The starting design was an antibody Fv modelled against the CEPU-1-like protein of the coral Acropora digitifera, whose sequence here may represent a single domain. Its heavy-chain variable domain (VH) lay across a patch of strands and loops, with the light-chain variable domain (VL) covering the adjoining surface.

Target: MPNITWTRLSDNSVVIMPLTDIRRQDAGKYRCTADNGIVSPANKDVWIVVQYPVEAIGFGENATVPQGGNKRFSCPVVGNPKPNISWYRGSEVSETQIFSGEKLEARESGCYTCVASNSVGKSVCITQCLEKSLPEH

Starting design: VH: QVQLVESGGGLVQPGGSLRLSCAASGLIISWYGLNWVRQAPGKGLEWVSVIRYDGKTNYADSVKGRFTISRHNSKNTLYLEMNSLRPEDTAVYYCARRDTQYSRGFGVWGQGTTVTVSS VL: DIQLTQSPSSLSASVGDRVTITCQASQDISYYLNWYQQKPGKAPKLLIYDADNLQTGVPSRFSASGSGTDFTFTISSLQPEDIATYYCQHLGLLALSPATFGGGTKVEIK

Here is the predicted structure of the unmutated complex.
């Protein structure tokens, strides 16, 4: 009768399968070892992938920079699959995105809105605004 | 903090005109989309109009052609010009803004200003 | 054109009762539905956004669910301060899209 042991390879701990109440930190590589004490143990590795919807992990941060400066904004979100991030000029979404990617180089005063989405759930929108201090006289 | 304060309501005859104001503090008005929402006495909420950060607008069918949303950036003030007023335009008029963090609902409202259209 | 039908138009319940309000959209609106509370003489207050997300500072006795065309708002244990009219609202992602409100549900204490 083989003993079946599951090992979480991130920390080599023994775990009881199936996992209950799976959380995103449970994702990773697990090894099933079958050992009957007579032949060499058989191993099989599996990945547990925990998908979850896009979630905001912080407030968007408004910024003030000197005249001539720029600000690189990130969209403060997590999600699995990794969120697609679209950027829009203004405090809301419009028909025309200005950029796609994790970080936007903002060069003009005003607001910029990121929309982050994945296939699991609802999208998240976060607005961040840049204020340029006037030099001026 | 962000605050919206409406003014300019009053009594007006059918066919008349009135301009409502919404003074903003704690935000740069030209950076945000802003909305007008009205509520007739004893009735529900009705969306009226929106102006986007870039000045583009949209209107409810019930007011299209009669109402004009606009803003004055240096005064930090939103306006609703109402022409050819009808008794059914009698309502409390609110200005409102979408939230910009987590929520996209109308999280910021003024206290409203009352318009009465009657003979 | 999106239309929202709220039911019931009014209800009476006792303190501690579970209260349920429904909102039905004339077409699929995904999760783009919000819930507001309005007390007499006051501006509306956003309670729930995007079908089921509780706005910050809103008590946990408020909840909602749904997607597509059928949405439900629940007060798990009615409190005296919850006397108000409640509205659902469709508010899509695009800035210039019309916002549509339901007809409202007046909630009273027996």
């Amino acid at each position: 009768m083989p003993n079946i042991t599951w090992t979480r390879l991130s920390d080599n701990s023994v775990v009881i399968m199936p996992l209950t109440d799976i959380r995103r930190q449970d994702a990773g590589k697990y090894r099933c070892t079958a050992d009957n004490g007579i032949v060499s143990p058989a191993n099989k590795d599996v990945w547990i992938v925990v998908q979850y919807p896009v979630e905001a992990i912080g407030f968007g941060e408004n910024a003030t920079v000197p005249q001539g400066g720029n600000k690189r904004f990130s969209c403060p979100v997590v999600g699995n699959p990794k969120p697609n991030i679209s950027w829009y000029r203004g405090s809301e979404v419009s028909e025309t995105q200005i950029f796609s990617g994790e970080k936007l180089e903002a060069r003009e005063s005003g607001c910029y809105t990121c929309v982050a989405s994945n296939s699991v759930g609802k999208s998240v929108c976060i607005t961040q605004c840049l204020e340029k201090s006037l030099p001026e006289h | 903090q962000v605050q919206l304060v409406e003014s300019g309501g009053g009594l007006v005859q059918p066919g008349g005109s009135l301009r409502l104001s919404c003074a903003a503090s704690g935000l740069i008005i030209s950076w945000y989309g802003l909305n007008w929402v009205r509520q007739a006495p004893g009735k529900g909420l009705e969306w009226v109009s929106v102006i986007r950060y870039d000045g583009k607008t949209n209107y409810a069918d019930s007011v299209k052609g009669r109402f004009t949303i606009s803003r004055h950036n240096s005064k930090n003030t939103l306006y609703l010009e109402m022409n050819s007023l009808r008794p059914e335009d009698t309502a409390v008029y609110y200005c409102a803004r979408r939230d910009t963090q987590y929520s996209r609902g109308f999280g910021v409202w003024g206290q409203g200003t009352t318009v009465t259209v009657s003979s | 054109d999106i239309q929202l039908t709220q039911s019931p138009s009014s209800l009476s319940a006792s303190v501690g009762d579970r209260v349920t309000i429904t909102c039905q959209a004339s077409q699929d609106i995904s999760y783009y539905l919000n819930w507001y509370q309005q007390k007499p003489g006051k501006a509306p207050k956003l309670l729930i956004y995007d079908a089921d997300n509780l706005q910050t500072g809103v008590p946990s006795r408020f909840s909602a669910s749904g997607s597509g065309t059928d949405f439900t708002f629940t007060i798990s244990s009615l409190q005296p301060e919850d006397i108000a009219t409640y509205y659902c609202q469709h508010l899509g992602l695009l800035a210039l899209s019309p916002a549509t409100f339901g007809g409202g549900t007046k909630v009273e204490i027996k």

No binder described here was made or assayed; all structures and binding effects were computed. Numbering runs sequentially along each chain rather than following an antibody scheme, and residues not marked VH or VL belong to the target.

VH CDR-H3 ran alongside Phe59, Cys125 and Thr127, while CDR-H1 covered the area around Cys111. Both chains met the loop from Gly90 to Glu95, and VL also gripped Lys122 and Ser123. Each variant was built on the running best and compared with it.

The first variant was VH G33K + VL D50E. VH Gly33 had only grazed Ser91 and Glu92, and the backbone of VL Asp50 had hydrogen-bonded to Lys122. Computed binding went down sharply, and no reliable pose emerged. A lysine may not have fitted where glycine left little room, although the glutamate could also have contributed.

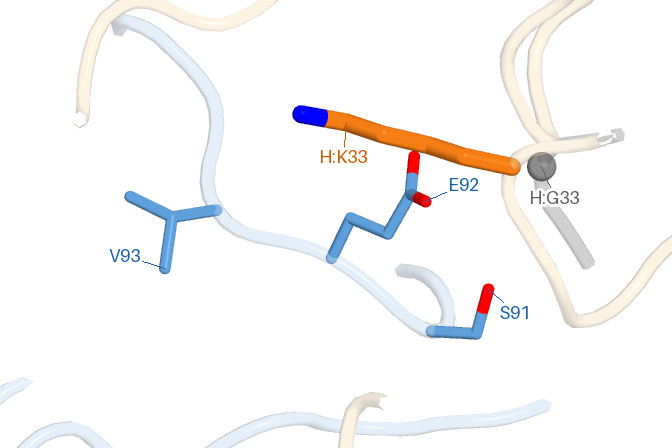
VH G33K, overlaid on the earlier pose near Ser91, Glu92 and Val93, with the old side chain gray, the new one orange and target residues blue. Throughout, dashed lines are the polar contacts of just the one model drawn; the discussion ignores those that don't recur across predictions.

In VH R104P + VL L93N, the replaced arginine had rested against Cys125 and the leucine against Val93. Predicted affinity decreased greatly, leaving the complex poorly defined. Proline could have distorted CDR-H3, and asparagine offered a polar amide to a hydrophobic partner; either might have been responsible.

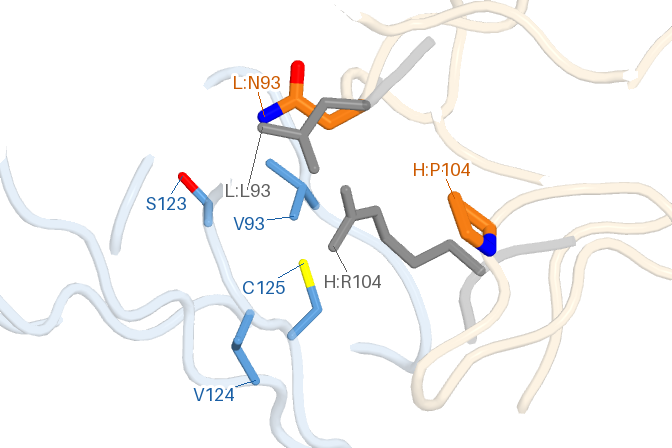
VH R104P + VL L93N with target Val93, Ser123, Val124 and Cys125.

VL L93N was then paired differently, as VH T100S + VL L93N. Besides the leucine's contact with Val93, this involved VH Thr100, which lay against Thr127 and shared a main-chain hydrogen bond with it. Computed binding fell steeply, with no dependable placement. Both mutations removed nonpolar surface, a plausible cause that could not be assigned to either alone.

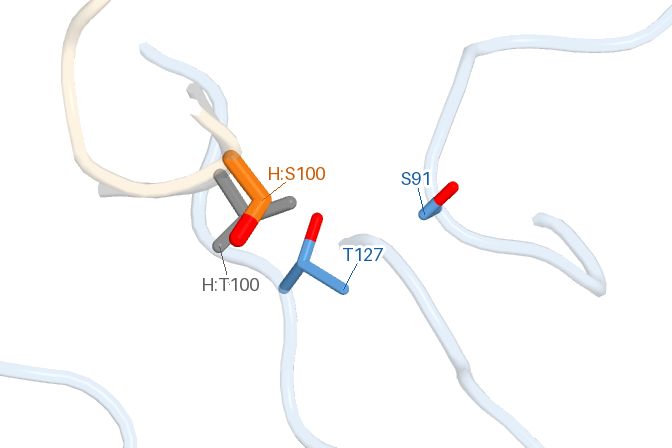
VH T100S beside target Ser91 and Thr127.

VH W31I + VH R98H altered CDR-H1 and CDR-H3. VH Trp31 had spread over Ser109, Gly110, Cys111, Cys129 and Glu131, its backbone bonding to Ser91, and VH Arg98 had formed a salt bridge with Glu92. A large decrease in predicted affinity followed, and the pose became uncertain. Isoleucine probably could not cover the indole's footprint, and histidine is shorter than arginine and mostly uncharged.

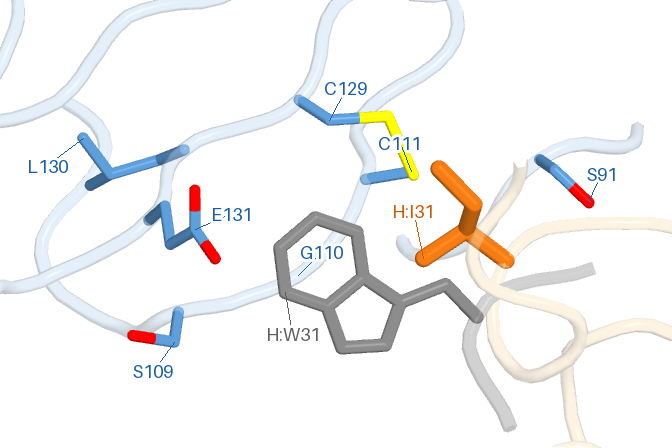
VH W31I, overlaid on the earlier pose, with target Ser91, Ser109, Gly110, Cys111, Cys129 and Glu131.

VH W31M + VH Q101Y replaced the same tryptophan along with a glutamine that had touched Phe59 and hydrogen-bonded to the backbones of Gly60 and Thr127. Computed binding went far down, and the Fv found no convincing position. Flexible methionine may have been a poor substitute for a flat ring, while tyrosine was unlikely to reproduce the amide's bonds.

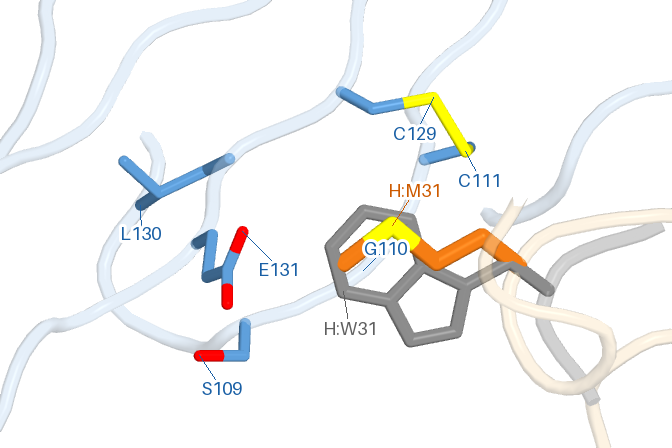
VH W31M with target Ser109, Gly110, Cys111, Cys129, Leu130 and Glu131.

The single mutation VH Y102Q removed a CDR-H3 ring that had contacted Ala56 and Phe59 and hydrogen-bonded to the backbones of Gly58 and Phe59. Predicted affinity increased, making this the running best. The glutamine kept the Ala56 contact, and its main chain now paired with that of Cys125. VH Arg104 also acquired hydrogen bonds to Thr127 and the backbones of Ser91 and Cys125. Releasing the tyrosine's hydroxyl tether may have let the loop settle against that strand.

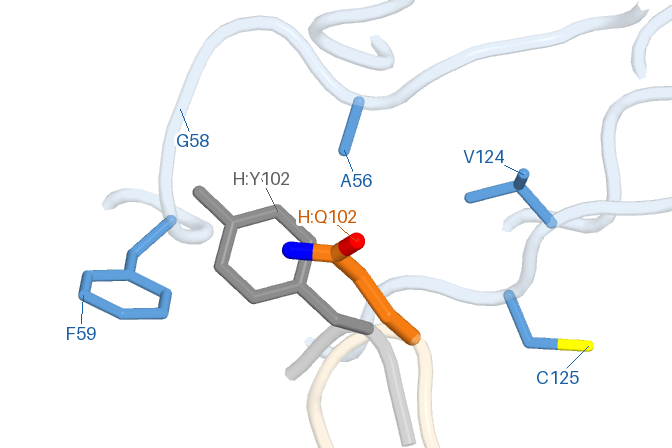
VH Y102Q among target Ala56, Gly58, Phe59, Val124 and Cys125.

On this background, VH Y32S + VH R104Q changed a tyrosine lying on Ser91 and Cys111 and the arginine that now linked Ser91, Cys125 and Thr127. Computed binding dropped heavily, and no trustworthy pose remained. Serine presumably left the ring's space empty, and glutamine lacked the arginine's reach, but their effects were not separable.

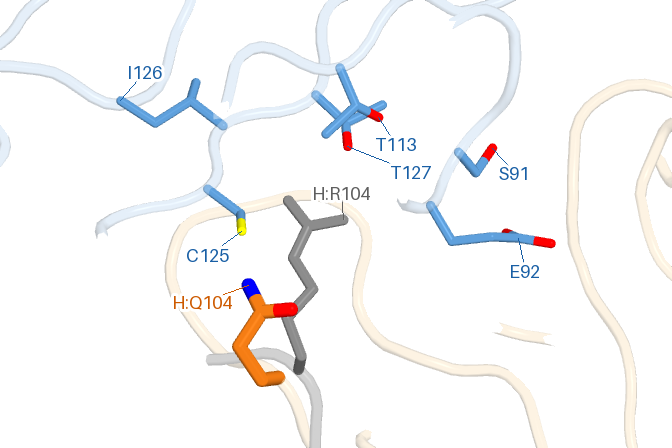
VH R104Q with target Ser91, Glu92, Thr113, Cys125, Ile126 and Thr127.

Next came VH T100R + VL Y31W. VH Thr100 had been held against Thr127 by backbone hydrogen bonds, whereas VL Tyr31 had leaned on Lys122 and bonded to both the side chain and backbone of Ser123. Predicted affinity decreased markedly, without a well-defined complex. The long arginine may have crowded the paired backbones, and tryptophan lacked the tyrosine's hydroxyl.

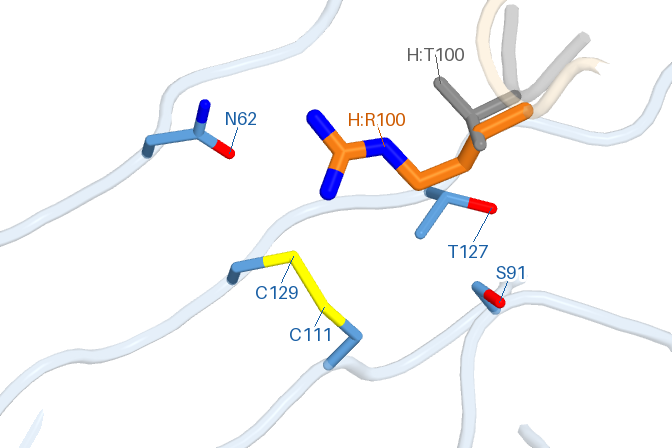
VH T100R with target Asn62, Ser91, Cys111, Thr127 and Cys129.

VL D50M + VL L93F substituted the aspartate whose backbone bonded to Lys122 and the leucine next to Val93. Computed binding went down. VL Met50 retained the bond and added packing on Lys122, VL Phe93 reached Val115 as well as Val93, and VH Tyr53 gained a hydrogen bond to the Arg89 backbone. These added contacts did not explain the decline.

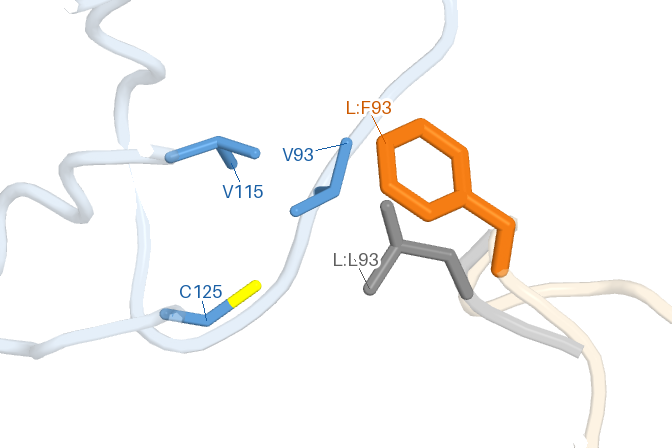
VL L93F near target Val93, Val115 and Cys125.

VH T100A, made alone, trimmed the threonine beside Thr127 to a methyl group. The decrease in predicted affinity was large, and the binding mode could no longer be placed with confidence. Because alanine can make the same backbone bonds, the side chain itself appeared to matter, perhaps through packing or because branching at the beta carbon favors an extended main chain.

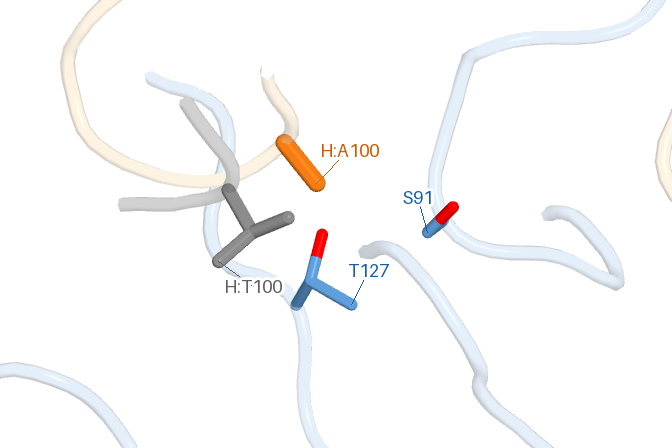
VH T100A next to target Ser91 and Thr127.

In VH Y53W + VH Q102F, the outgoing CDR-H2 tyrosine had covered Arg89 and Gly90, and the glutamine had touched Ala56 while pairing with the Cys125 backbone. Computed binding went up, and both mutations entered the running best. VH Trp53 kept its predecessor's packing and hydrogen-bonded to the Arg89 backbone. VH Phe102 preserved the Cys125 pairing while contacting Ala56, Phe59 and Ile126, and VH Trp31 regained contact with Ser109. Phenylalanine plausibly filled this hydrophobic patch without the original tyrosine's hydroxyl tether, though the gain belonged to the pair.

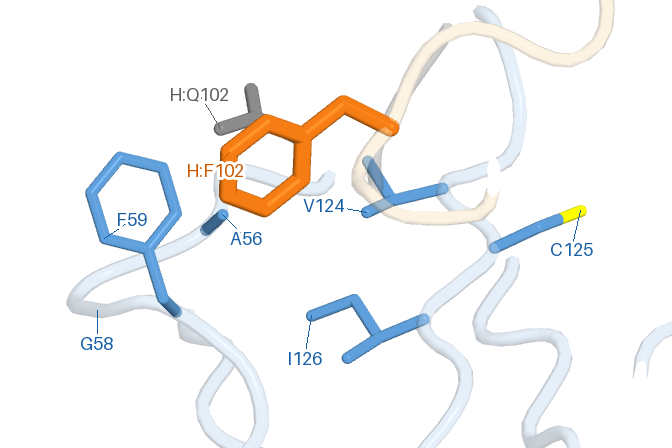
VH Q102F with target Ala56, Gly58, Phe59, Val124, Cys125 and Ile126.

VH F102Q + VH R104Y exchanged that phenylalanine, with its contacts to Ala56, Phe59 and Ile126, and the arginine bonded to Ser91, Cys125 and Thr127. Predicted affinity decreased. The glutamine lost Phe59 and Ile126. VH Tyr104 lay on Thr113 and Cys125 and bonded to Thr127, but lacked the bonds to the Ser91 and Cys125 backbones. Either loss could have outweighed the new packing, which included VL Leu93 against Cys125.

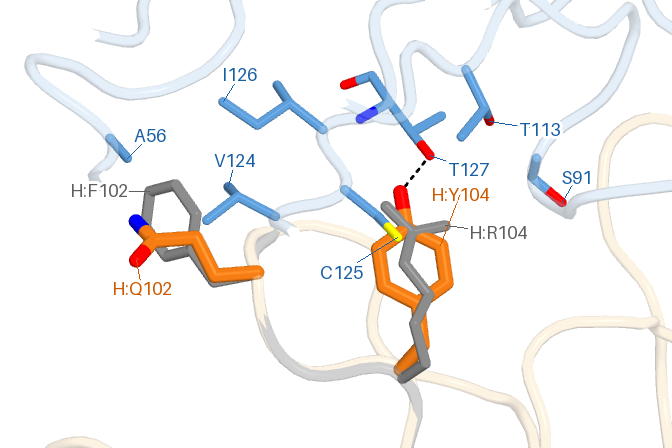
VH F102Q + VH R104Y with target Ala56, Ser91, Thr113, Cys125, Ile126 and Thr127.

VH Y32F + VL D50W involved the ring over Ser91 and Cys111 and the aspartate whose backbone held Lys122. With these mutations computed binding went up, and the variant became the running best. VH Phe32 kept the same partners, suggesting that the hydroxyl was dispensable. VL Trp50 retained the backbone bond and added packing against Ser123. VH Trp31 extended to Leu130, while VL Tyr31 lost its bond to the Ser123 side chain. Better nonpolar coverage may have helped, but neither mutation was examined alone.

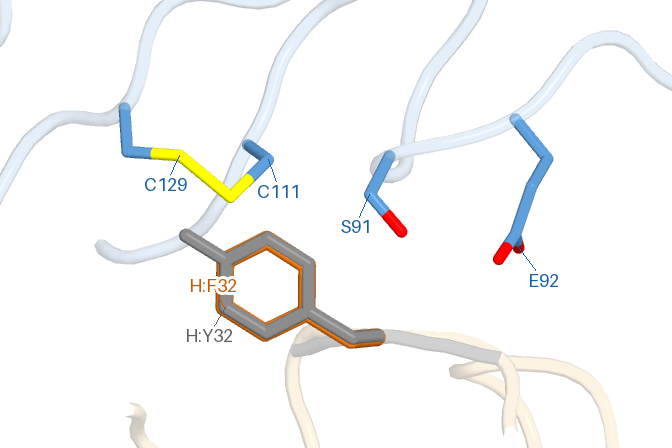
VH Y32F with target Ser91, Glu92, Cys111 and Cys129.

VH R52Y + VL N53S replaced an arginine salt-bridged to Glu95 and an asparagine hydrogen-bonded to Lys122. Predicted affinity was essentially unchanged, so neither mutation was carried forward. VH Tyr52 rested on Glu92 and bonded to the Ser91 and Glu92 backbones, possibly offsetting the lost salt bridge, and VL Ser53 still bonded to Lys122.

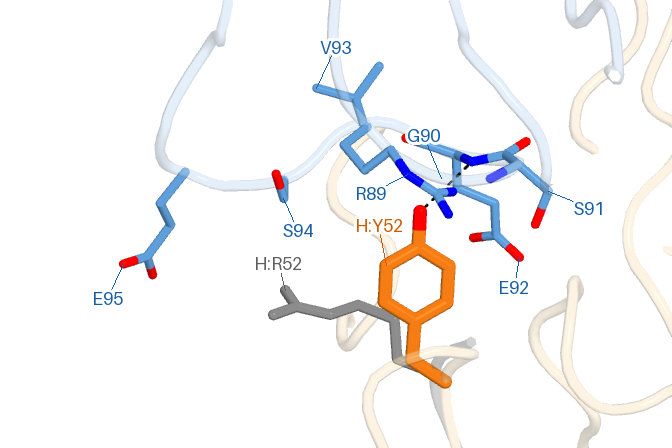
VH R52Y beside the target segment from Arg89 to Glu95.

VH T100V swapped the hydroxyl of the threonine alongside Thr127 for a methyl group. Computed binding stayed about level, and the running best was retained. Valine preserved both the packing and the main-chain bond. Set against the alanine result, this suggested that the position needed a compact, beta-branched shape rather than a hydroxyl.

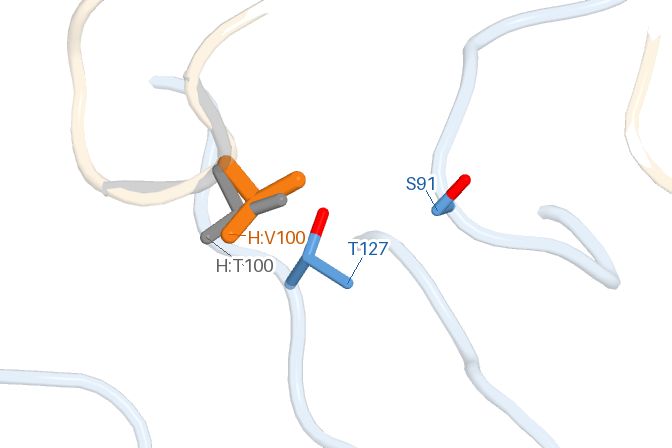
VH T100V alongside target Ser91 and Thr127.

The best design overall carried VH Y32F + VH Y53W + VH Y102F + VL D50W. Its predicted affinity was far above that of the start, although the modelled interface was only moderately confident.

Final design: VH: QVQLVESGGGLVQPGGSLRLSCAASGLIISWFGLNWVRQAPGKGLEWVSVIRWDGKTNYADSVKGRFTISRHNSKNTLYLEMNSLRPEDTAVYYCARRDTQFSRGFGVWGQGTTVTVSS VL: DIQLTQSPSSLSASVGDRVTITCQASQDISYYLNWYQQKPGKAPKLLIYWADNLQTGVPSRFSASGSGTDFTFTISSLQPEDIATYYCQHLGLLALSPATFGGGTKVEIK

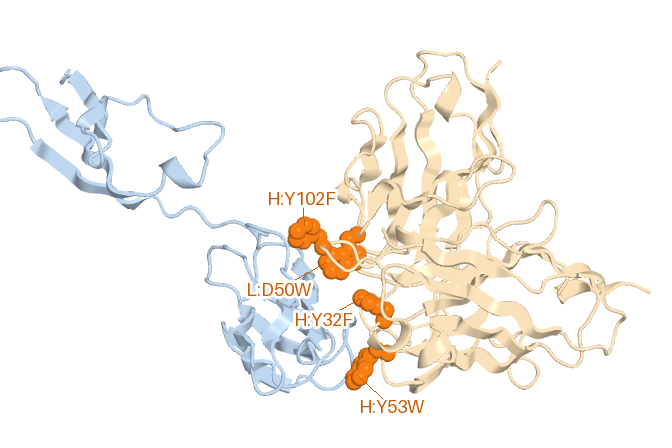
The final complex, with the target pale blue, the binder pale orange and side chains that differ from the start as orange spheres.

Taken together, the predictions favored a CDR-H3 whose backbone paired with Cys125 and Thr127. That arrangement suited threonine or valine at VH 100, glutamine at VH 101, phenylalanine at VH 102 against Ala56, Phe59 and Ile126, and arginine at VH 104. Around it, the favored designs placed aromatic rings at VH 31 and 32 near Cys111, and tryptophans at VH 53 by Arg89 and VL 50 by Ser123. They kept leucine at VL 93 against Val93 and polar partners for Lys122, while the salt bridge to Glu95 appeared replaceable.

The clearest change to avoid was shrinking VH 100 to alanine. On the weaker evidence of paired mutations, the predictions also disfavored serine or arginine there, nonaromatic residues at VH 31 or 32, lysine at VH 33, and replacement of VH Arg104 or VL Leu93.